Target, a DUF4404 family protein from unclassified Streptomyces: MPTHELRTSLTTLREQAADPSLSPGERAHLADLVTRLEAAAAREDHSAEDHSAEGGLLEGLNQSLARFEINHPRIGATLNSIAHSLTSMGV
Starting binder, a 69-residue minibinder: MSREERRLARNLRLIEAQIRKNTKQLEKARKIKEERGSLSRDQEEYVELLKRFLRSLYRRRRAVKRRMA

Co-folded model of the target and the binder:
Amino acid sequence: MPTHELRTSLTTLREQAADPSLSPGERAHLADLVTRLEAAAAREDHSAEDHSAEGGLLEGLNQSLARFEINHPRIGATLNSIAHSLTSMGV
Amino acid sequence: MSREERRLARNLRLIEAQIRKNTKQLEKARKIKEERGSLSRDQEEYVELLKRFLRSLYRRRRAVKRRMA
Repeated sequence: MPTHELRTSLTTLREQAADPSLSPGERAHLADLVTRLEAAAAREDHSAEDHSAEGGLLEGLNQSLARFEINHPRIGATLNSIAHSLTSMGV
Repeated sequence: MSREERRLARNLRLIEAQIRKNTKQLEKARKIKEERGSLSRDQEEYVELLKRFLRSLYRRRRAVKRRMA
């Protein structure tokens, strides 16, 4: 199920955000992103009316992907999996 | 424009943005592999994930465009 997959990916991303090889700015960025995504996941029983808010979240996720690119492949994979889950949920 | 038409247009824009992002990442991976001779195992797994997502995005784009026609 997309919601279960999303929550699994968020748990993974939270763990990755604690990676000591990340700069303080990178860690803060991921922590903020995780918080926003967790809030969105908690509201997944909202109507389709919230699609524009989730669309803005997807754009923010894509900006994070640009920061972590192929040089952070595990983080990149997690971010892409989250983006895929969001698009599969009709965002 | 109707609510449904606005929703489809928004969905199409998001899909196309994701296609562009995944394609750029694949291009970067290709350049790194050419420069360094190989990718790490984690990087190869990421590339395969990007390819799978891209195939899914192309299928969805086609379906959305059909509904908008």

The binder meets the target with two helices. On the target, the site runs along helical residues from H51 to E69, crosses the loop at I70, and continues along helical residues from P73 to G90, ending at the loop residue V91. Much of this surface is small or polar: G76 and A77 leave little side chain to grip, while N62, N80, H84, T87 and S88 can all form hydrogen bonds. E69 brings a negative charge, R74 a positive one, and L58, L65 and I70 offer greasy patches.

In the starting design, helix 1 of the binder places L14 against L58 and V91, Q18 within hydrogen-bonding reach of N62, and K28 in a salt bridge with E69. Helix 2 pairs D42 with R74, sets Y46 among E69, I70, G76 and A77 with a hydrogen bond to N80, and lays L49 on A77 and F53 on N80, S81 and H84. R60 reaches the backbone of T87. Structures and outcomes alike are computed: each verdict condenses how a prediction model sees the interface, and none comes from a laboratory. Every candidate below is compared with the working design, the best found up to that point.

The first candidate carries two mutations, I32R near the end of helix 1 and L57H in helix 2. It scores above the starting design and becomes the working design. I32 rests on the target's I70; R32 instead hydrogen-bonds to N71. L57 has no lasting contact, whereas H57 settles against H84 and T87. Both changes put a polar group beside polar neighbors, which may help, but the pair was made together and the gain cannot be divided between them.

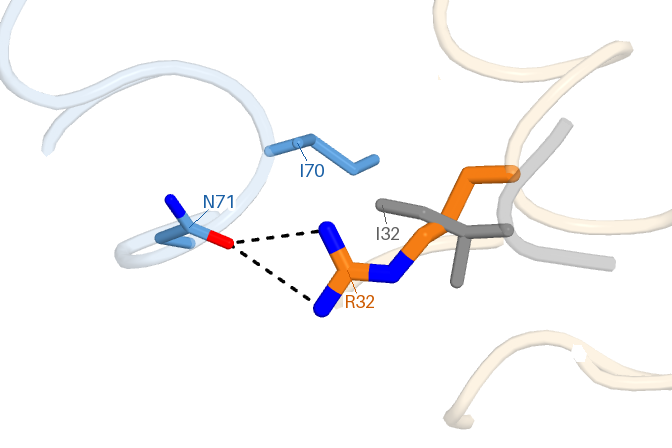
I32R beside the target's I70 and N71, with the old side chain in gray, the new one in orange and the target's residues in blue. In every panel, a dashed line is a polar contact in that particular model; the text counts only contacts that most of the models share.

The next mutation, H57R, returns to that new histidine. The candidate scores below the working design, which stays as it was. H57 lies against H84 and T87; R57 only grazes N80, A83 and H84. R32 also loses its hydrogen bond to N71. A likely reason is that the long, charged arginine gives up the compact ring that rested on this patch.

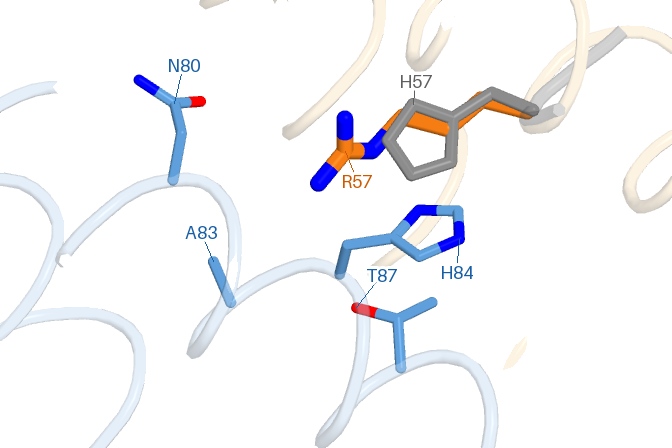
H57R near the target's N80, A83, H84 and T87.

A29Y changes a small helix 1 residue facing the loop. This candidate scores level with the working design and is not carried forward. A29 scarcely meets I70, while Y29 lies on it and hydrogen-bonds to the backbone of E69. Against that, Q43 and Y46 lose their packing on I70, and R32 loses N71. The new contacts seem to be offset by those given up.

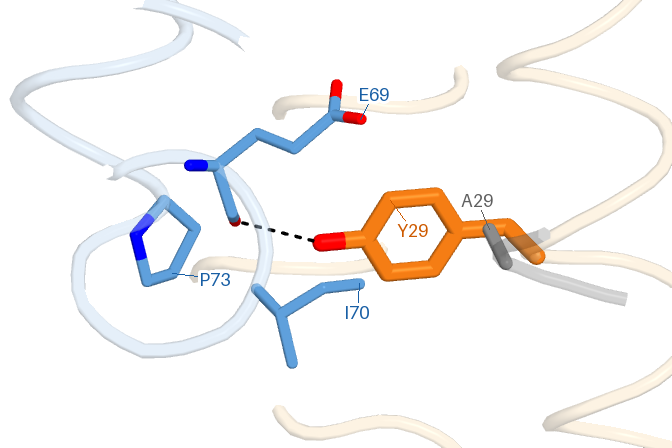
A29Y at the target's E69, I70 and P73.

With K28R, one positive side chain replaces another opposite the target's E69. The result is a tie, and K28 remains. Both residues make the salt bridge with E69, so the outcome fits the idea that the positive charge matters more here than which residue carries it. Some hydrogen bonds shift nearby, with E69 gaining partners in Q25 and Y46 while N80 and N71 lose theirs.

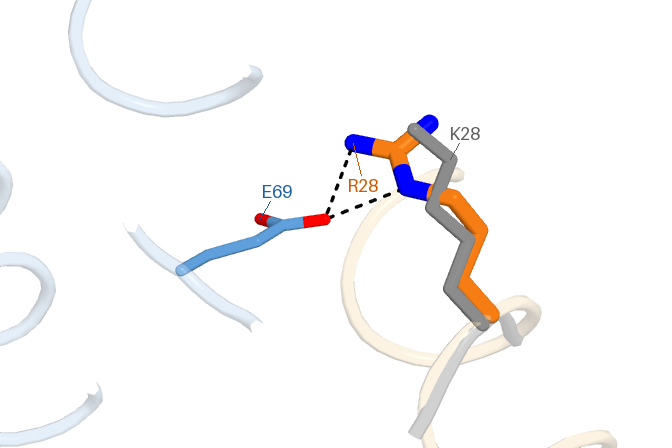
K28R facing the target's E69.

R60Q lies toward the far end of helix 2, where the target's last helix runs out. The candidate scores far above the working design and replaces it. R60 rests on T87 and hydrogen-bonds to its backbone; Q60 hydrogen-bonds to S88 instead, and N11 on helix 1 now touches G90. Glutamine is shorter and uncharged, which may suit this polar, neutral stretch better, though the contacts alone do not account for so large a gain.

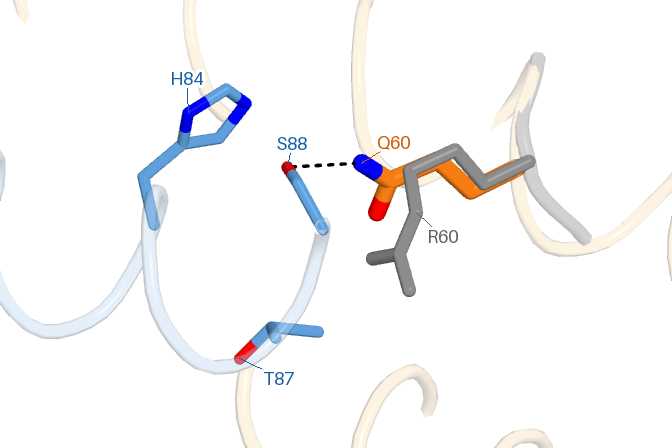
R60Q near the target's H84, T87 and S88.

S56N enlarges a small polar residue on helix 2. It scores below the working design, so S56 stays. The serine both touches the target's H84 and hydrogen-bonds to it; the asparagine keeps only a faint contact and loses the bond. Asparagine can also hydrogen-bond, so polarity alone is not enough, and its greater size may be what spoils the fit.

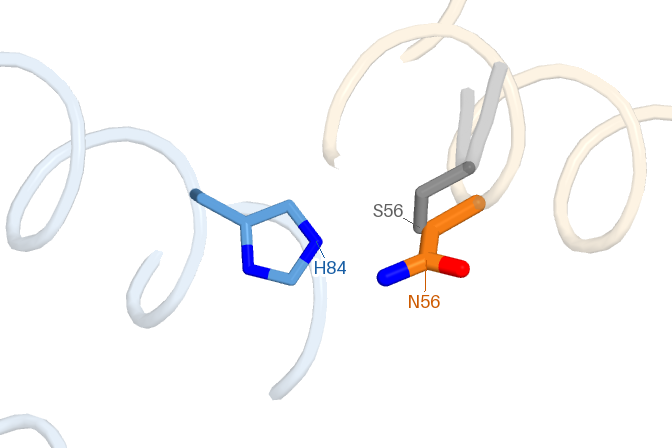
S56N opposite the target's H84.

K21F trades a charged helix 1 side chain for an aromatic one, and the candidate comes out even with the working design, which is kept. K21 lies across N62 and L65. F21 stays on L65 but moves from N62 to A66, exchanging a polar neighbor for a greasy one. Around it, Q18 gains A83 while Y46 loses its packing on E69. Lysine's long carbon chain can also lie on greasy surface, which may be why the two residues are so hard to separate.

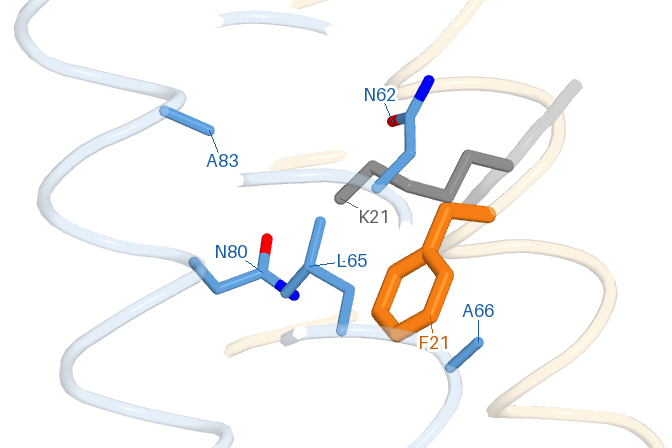
K21F among the target's N62, L65, A66, N80 and A83.

L50F puts a ring in place of a leucine in the middle of helix 2. The candidate scores far below the working design and is set aside. F50 keeps the leucine's contact with N80 and adds L65, yet the whole predicted pose shifts. R10 leaves H51, and Y46 loses both A77 and its hydrogen bond to N80. The ring is probably too bulky for this spot, so its own extra contact comes at the expense of others.

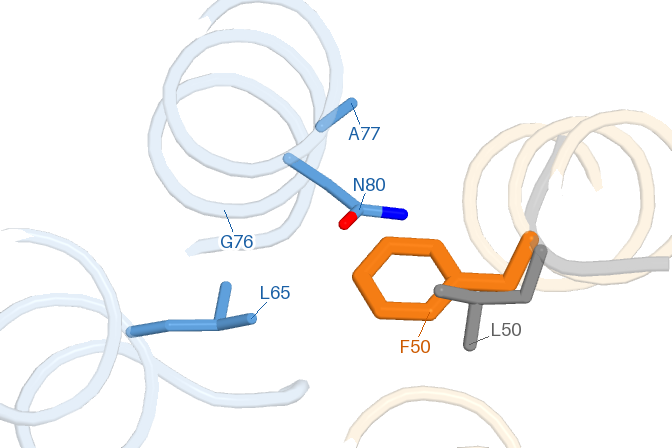
L50F near the target's L65, G76, A77 and N80.

Two mutations on helix 1 come together next, R3F and L14M. The candidate scores about the same as the working design, and neither is carried forward. Residue 3 has no lasting contact with the target as either arginine or phenylalanine. L14 and M14 both rest on L58, as one might expect of two greasy side chains of similar size. Because the two changes were paired, a small effect of one could hide a small effect of the other.

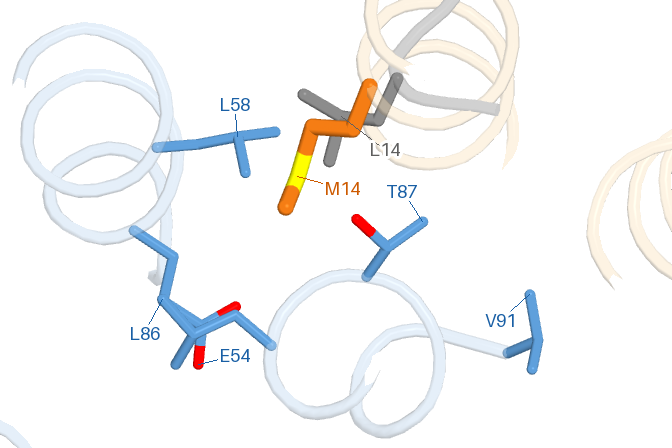
L14M beside the target's E54, L58, L86, T87 and V91.

H57N tries another polar residue at position 57. It scores below the working design, and H57 remains. The histidine lies against H84 and T87, whereas the asparagine just brushes H84. Losses spread nearby: N22 drops its hydrogen bond to N80, and S56 no longer rests on H84. Like R57, N57 is polar but has no ring, which again suggests that the ring is doing useful work.

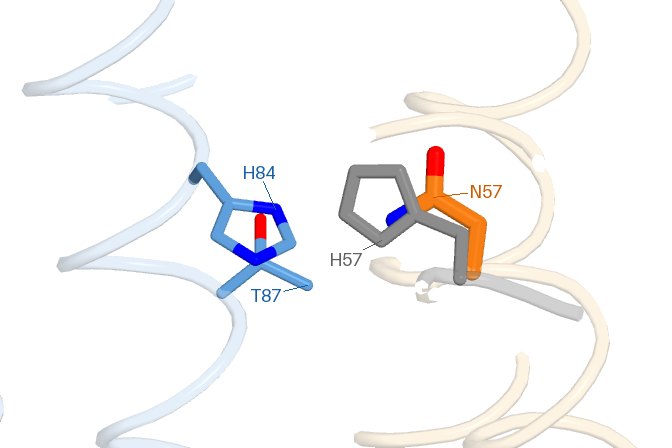
H57N near the target's H84 and T87.

L49Y changes the leucine that sits over the target's A77. The candidate scores far below the working design and is dropped. Little in the contacts explains so steep a fall: Y49 still touches A77, and the only listed loss is L50's contact with N80. The larger tyrosine may be hard to accommodate over this small residue, but that remains a guess.

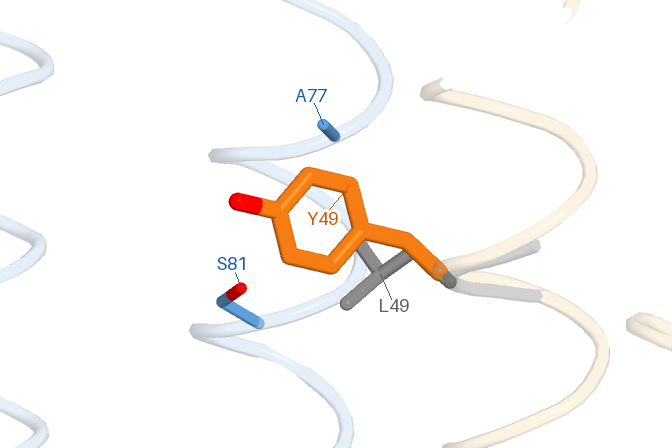
L49Y over the target's A77 and S81.

A29F returns to position 29 with a ring that lacks tyrosine's hydroxyl. This candidate scores above the working design and takes its place. A29 barely reaches I70; F29 covers both I70 and E69. Q25 and Y46 now hydrogen-bond to E69, and K28 also rests on I70. There are costs, since Q18 loses its bond to N62 and R32 its bond to N71. A greasy ring on greasy I70 is a plausible source of the gain.

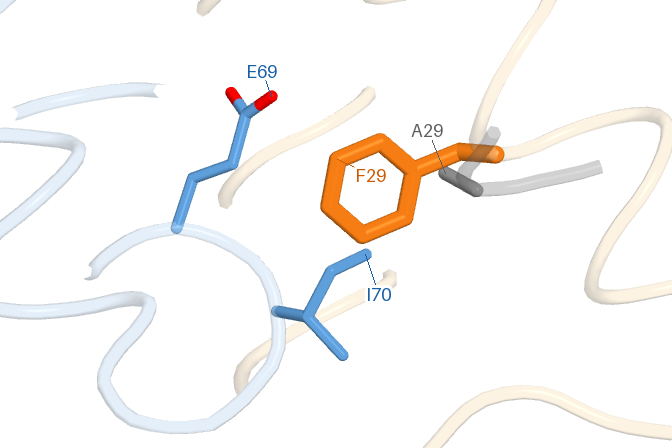
A29F against the target's E69 and I70.

Q25R, one helical turn before F29, adds a positive charge near E69. The candidate scores above the working design and becomes the new one. Q25 makes a hydrogen bond to E69. R25 forms a salt bridge with it, touches L65, and hydrogen-bonds to N62, while Q18 regains its own bond to N62. Opposite charges probably favor the arginine here, and its length lets it serve several neighbors at once.

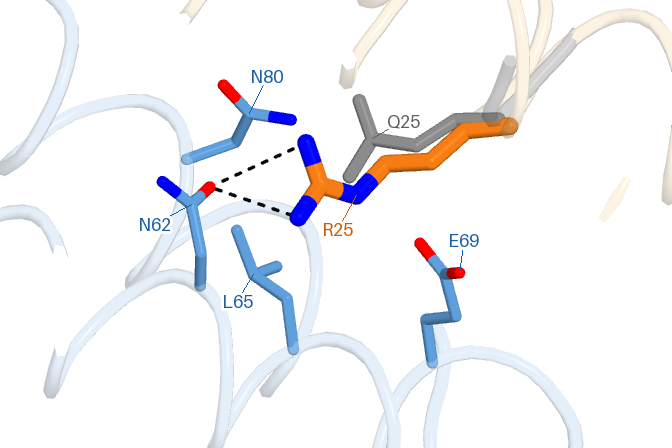
Q25R among the target's N62, L65, E69 and N80.

Y46E replaces the tyrosine at the center of helix 2's contacts. It scores far below the working design, and Y46 stays. The tyrosine hydrogen-bonds to E69 and N80 and lies over E69, G76 and A77. With glutamate, the model no longer settles on a trustworthy arrangement, so no contacts can be read for E46. Losing the ring and placing a negative charge near the target's own E69 would both be expected to hurt.

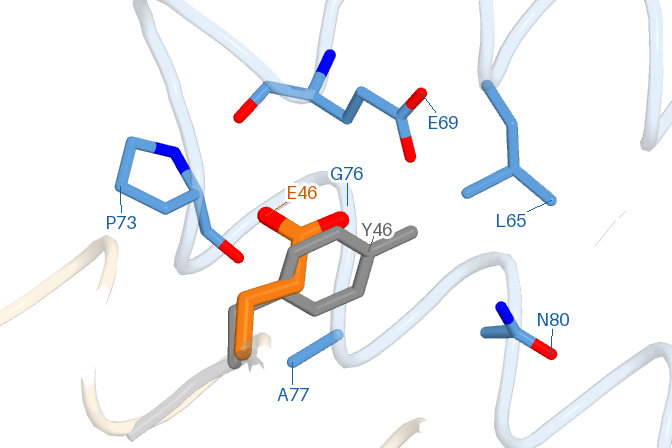
Y46E, laid onto the earlier design's pose, with the target's L65, E69, P73, G76, A77 and N80.

K21S cuts the side chain at position 21 down to a small polar one. The candidate scores level with the working design, which is unchanged. K21 rests on N62, and S21 hardly reaches it. Other contacts rearrange: R10 gains a hydrogen bond to H51, while Q18 leaves L58 and Q60 loses its bond to T87. Since phenylalanine also tied here, on an earlier background, the prediction seems to depend little on this residue.

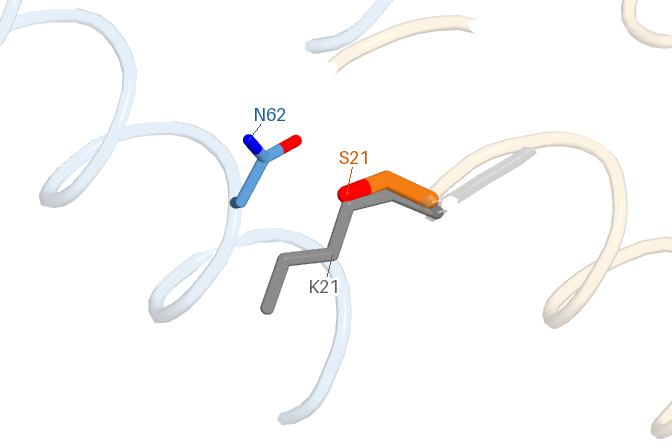
K21S near the target's N62.

L14V shortens the greasy residue near the start of the interface. It makes no clear difference to the score, and L14 is retained. L14 rests on L58; V14 turns up against T87 instead, and neighboring I15 picks up V91. Q18 loses L58 and Q60 its bond to T87. Valine is smaller but still greasy, which may be enough at this position.

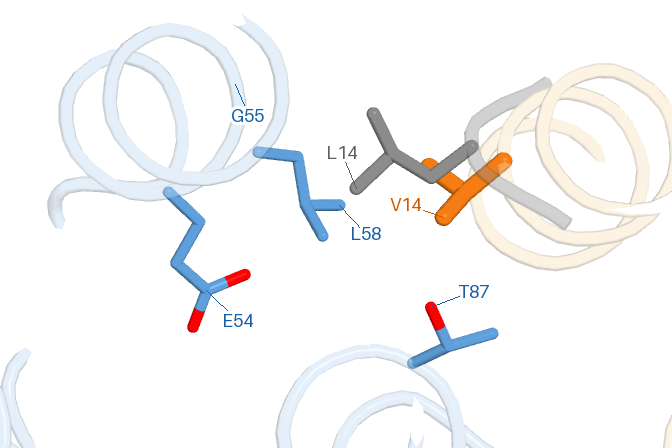
L14V near the target's E54, G55, L58 and T87.

R7A and H57F are made together, one on each helix. The candidate scores about the same as the working design, so both original residues stay. R7 hydrogen-bonds to the backbone of G90, and A7 touches nothing lasting. F57 keeps the histidine's contacts with H84 and T87. That fits a role for the ring at position 57, but the pairing means a gain from one mutation could mask a loss from the other.

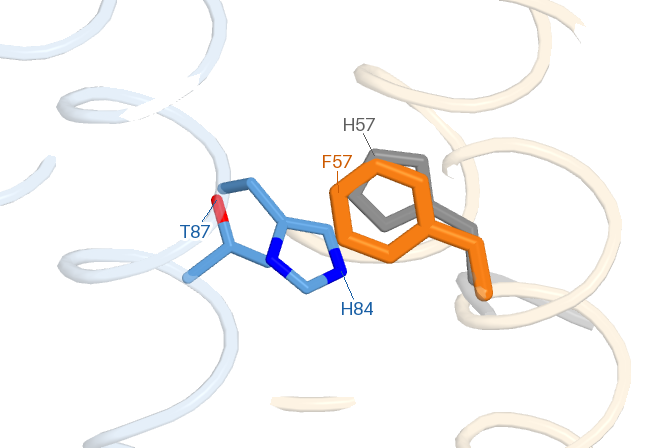
H57F against the target's H84 and T87.

V64T, near the end of helix 2, swaps a greasy side chain for a polar one of similar size. The candidate ties with the working design and is not adopted. V64 rests on V91, whereas T64 scarcely meets it, and H57 loses its contact with T87. These losses do not show in the score, so this edge of the interface appears to contribute little to the prediction.

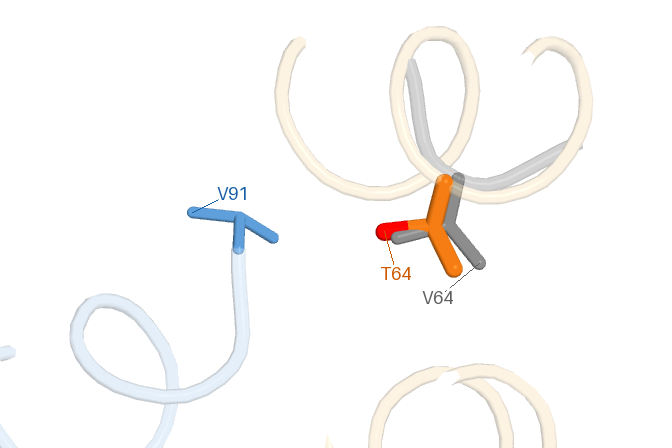
V64T beside the target's V91.

The best design overall is therefore the one that carries I32R, L57H, R60Q, A29F and Q25R. It scores far above the starting design, and its interface is predicted with confidence.

Final design: MSREERRLARNLRLIEAQIRKNTKRLEKFRKRKEERGSLSRDQEEYVELLKRFLRSHYRQRRAVKRRMA

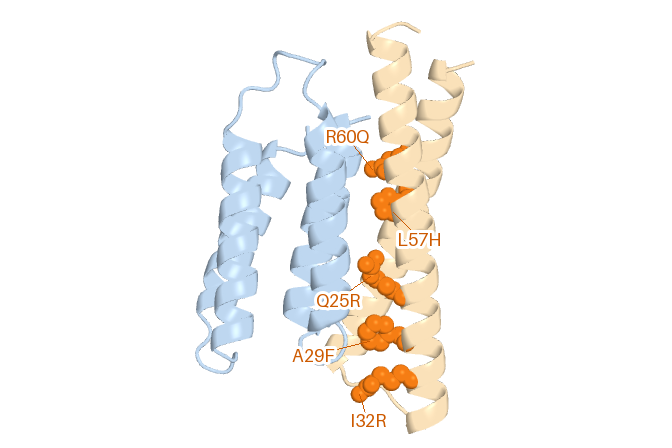
The whole final complex, with the target in pale blue, the binder in pale orange, and the side chains that differ from the start as orange spheres.

Taken together, the predictions favor a binder that answers E69 with positive charge and I70 with a greasy ring. K28 supplies the charge, and arginine does equally well there; R25 adds a second salt bridge and scores above glutamine. At position 29, phenylalanine scores above alanine, while tyrosine only ties with it. Those two rings were tried on different backgrounds, so the preference for phenylalanine is tentative.

Helix 2 carries the most sensitive positions. Y46 links E69, G76, A77 and N80, and a glutamate there is to be avoided. L49 and L50 are best left as leucines, since an added ring at either one lowers the score greatly. S56 should stay small and able to hydrogen-bond with H84. Position 57 appears to want a ring over H84 and T87: arginine and asparagine both fall short of histidine, and phenylalanine matches it, though only alongside R7A. Position 60, beside T87 and S88, favors neutral, polar glutamine strongly over arginine.

Other positions are more forgiving. Position 14 accepts leucine, valine and, in a paired test, methionine, all of them greasy. Position 21 accepts lysine, phenylalanine or serine, and position 64 accepts valine or threonine. The value of R32 is unsettled, because it was only ever introduced together with H57. D42's salt bridge with R74 is present from start to finish but was never tested by mutation. The broad lesson is to match charge at E69, cover I70, keep helix 2 slim where it crosses A77 and N80, and use compact, well-matched polar groups near H84, T87 and S88.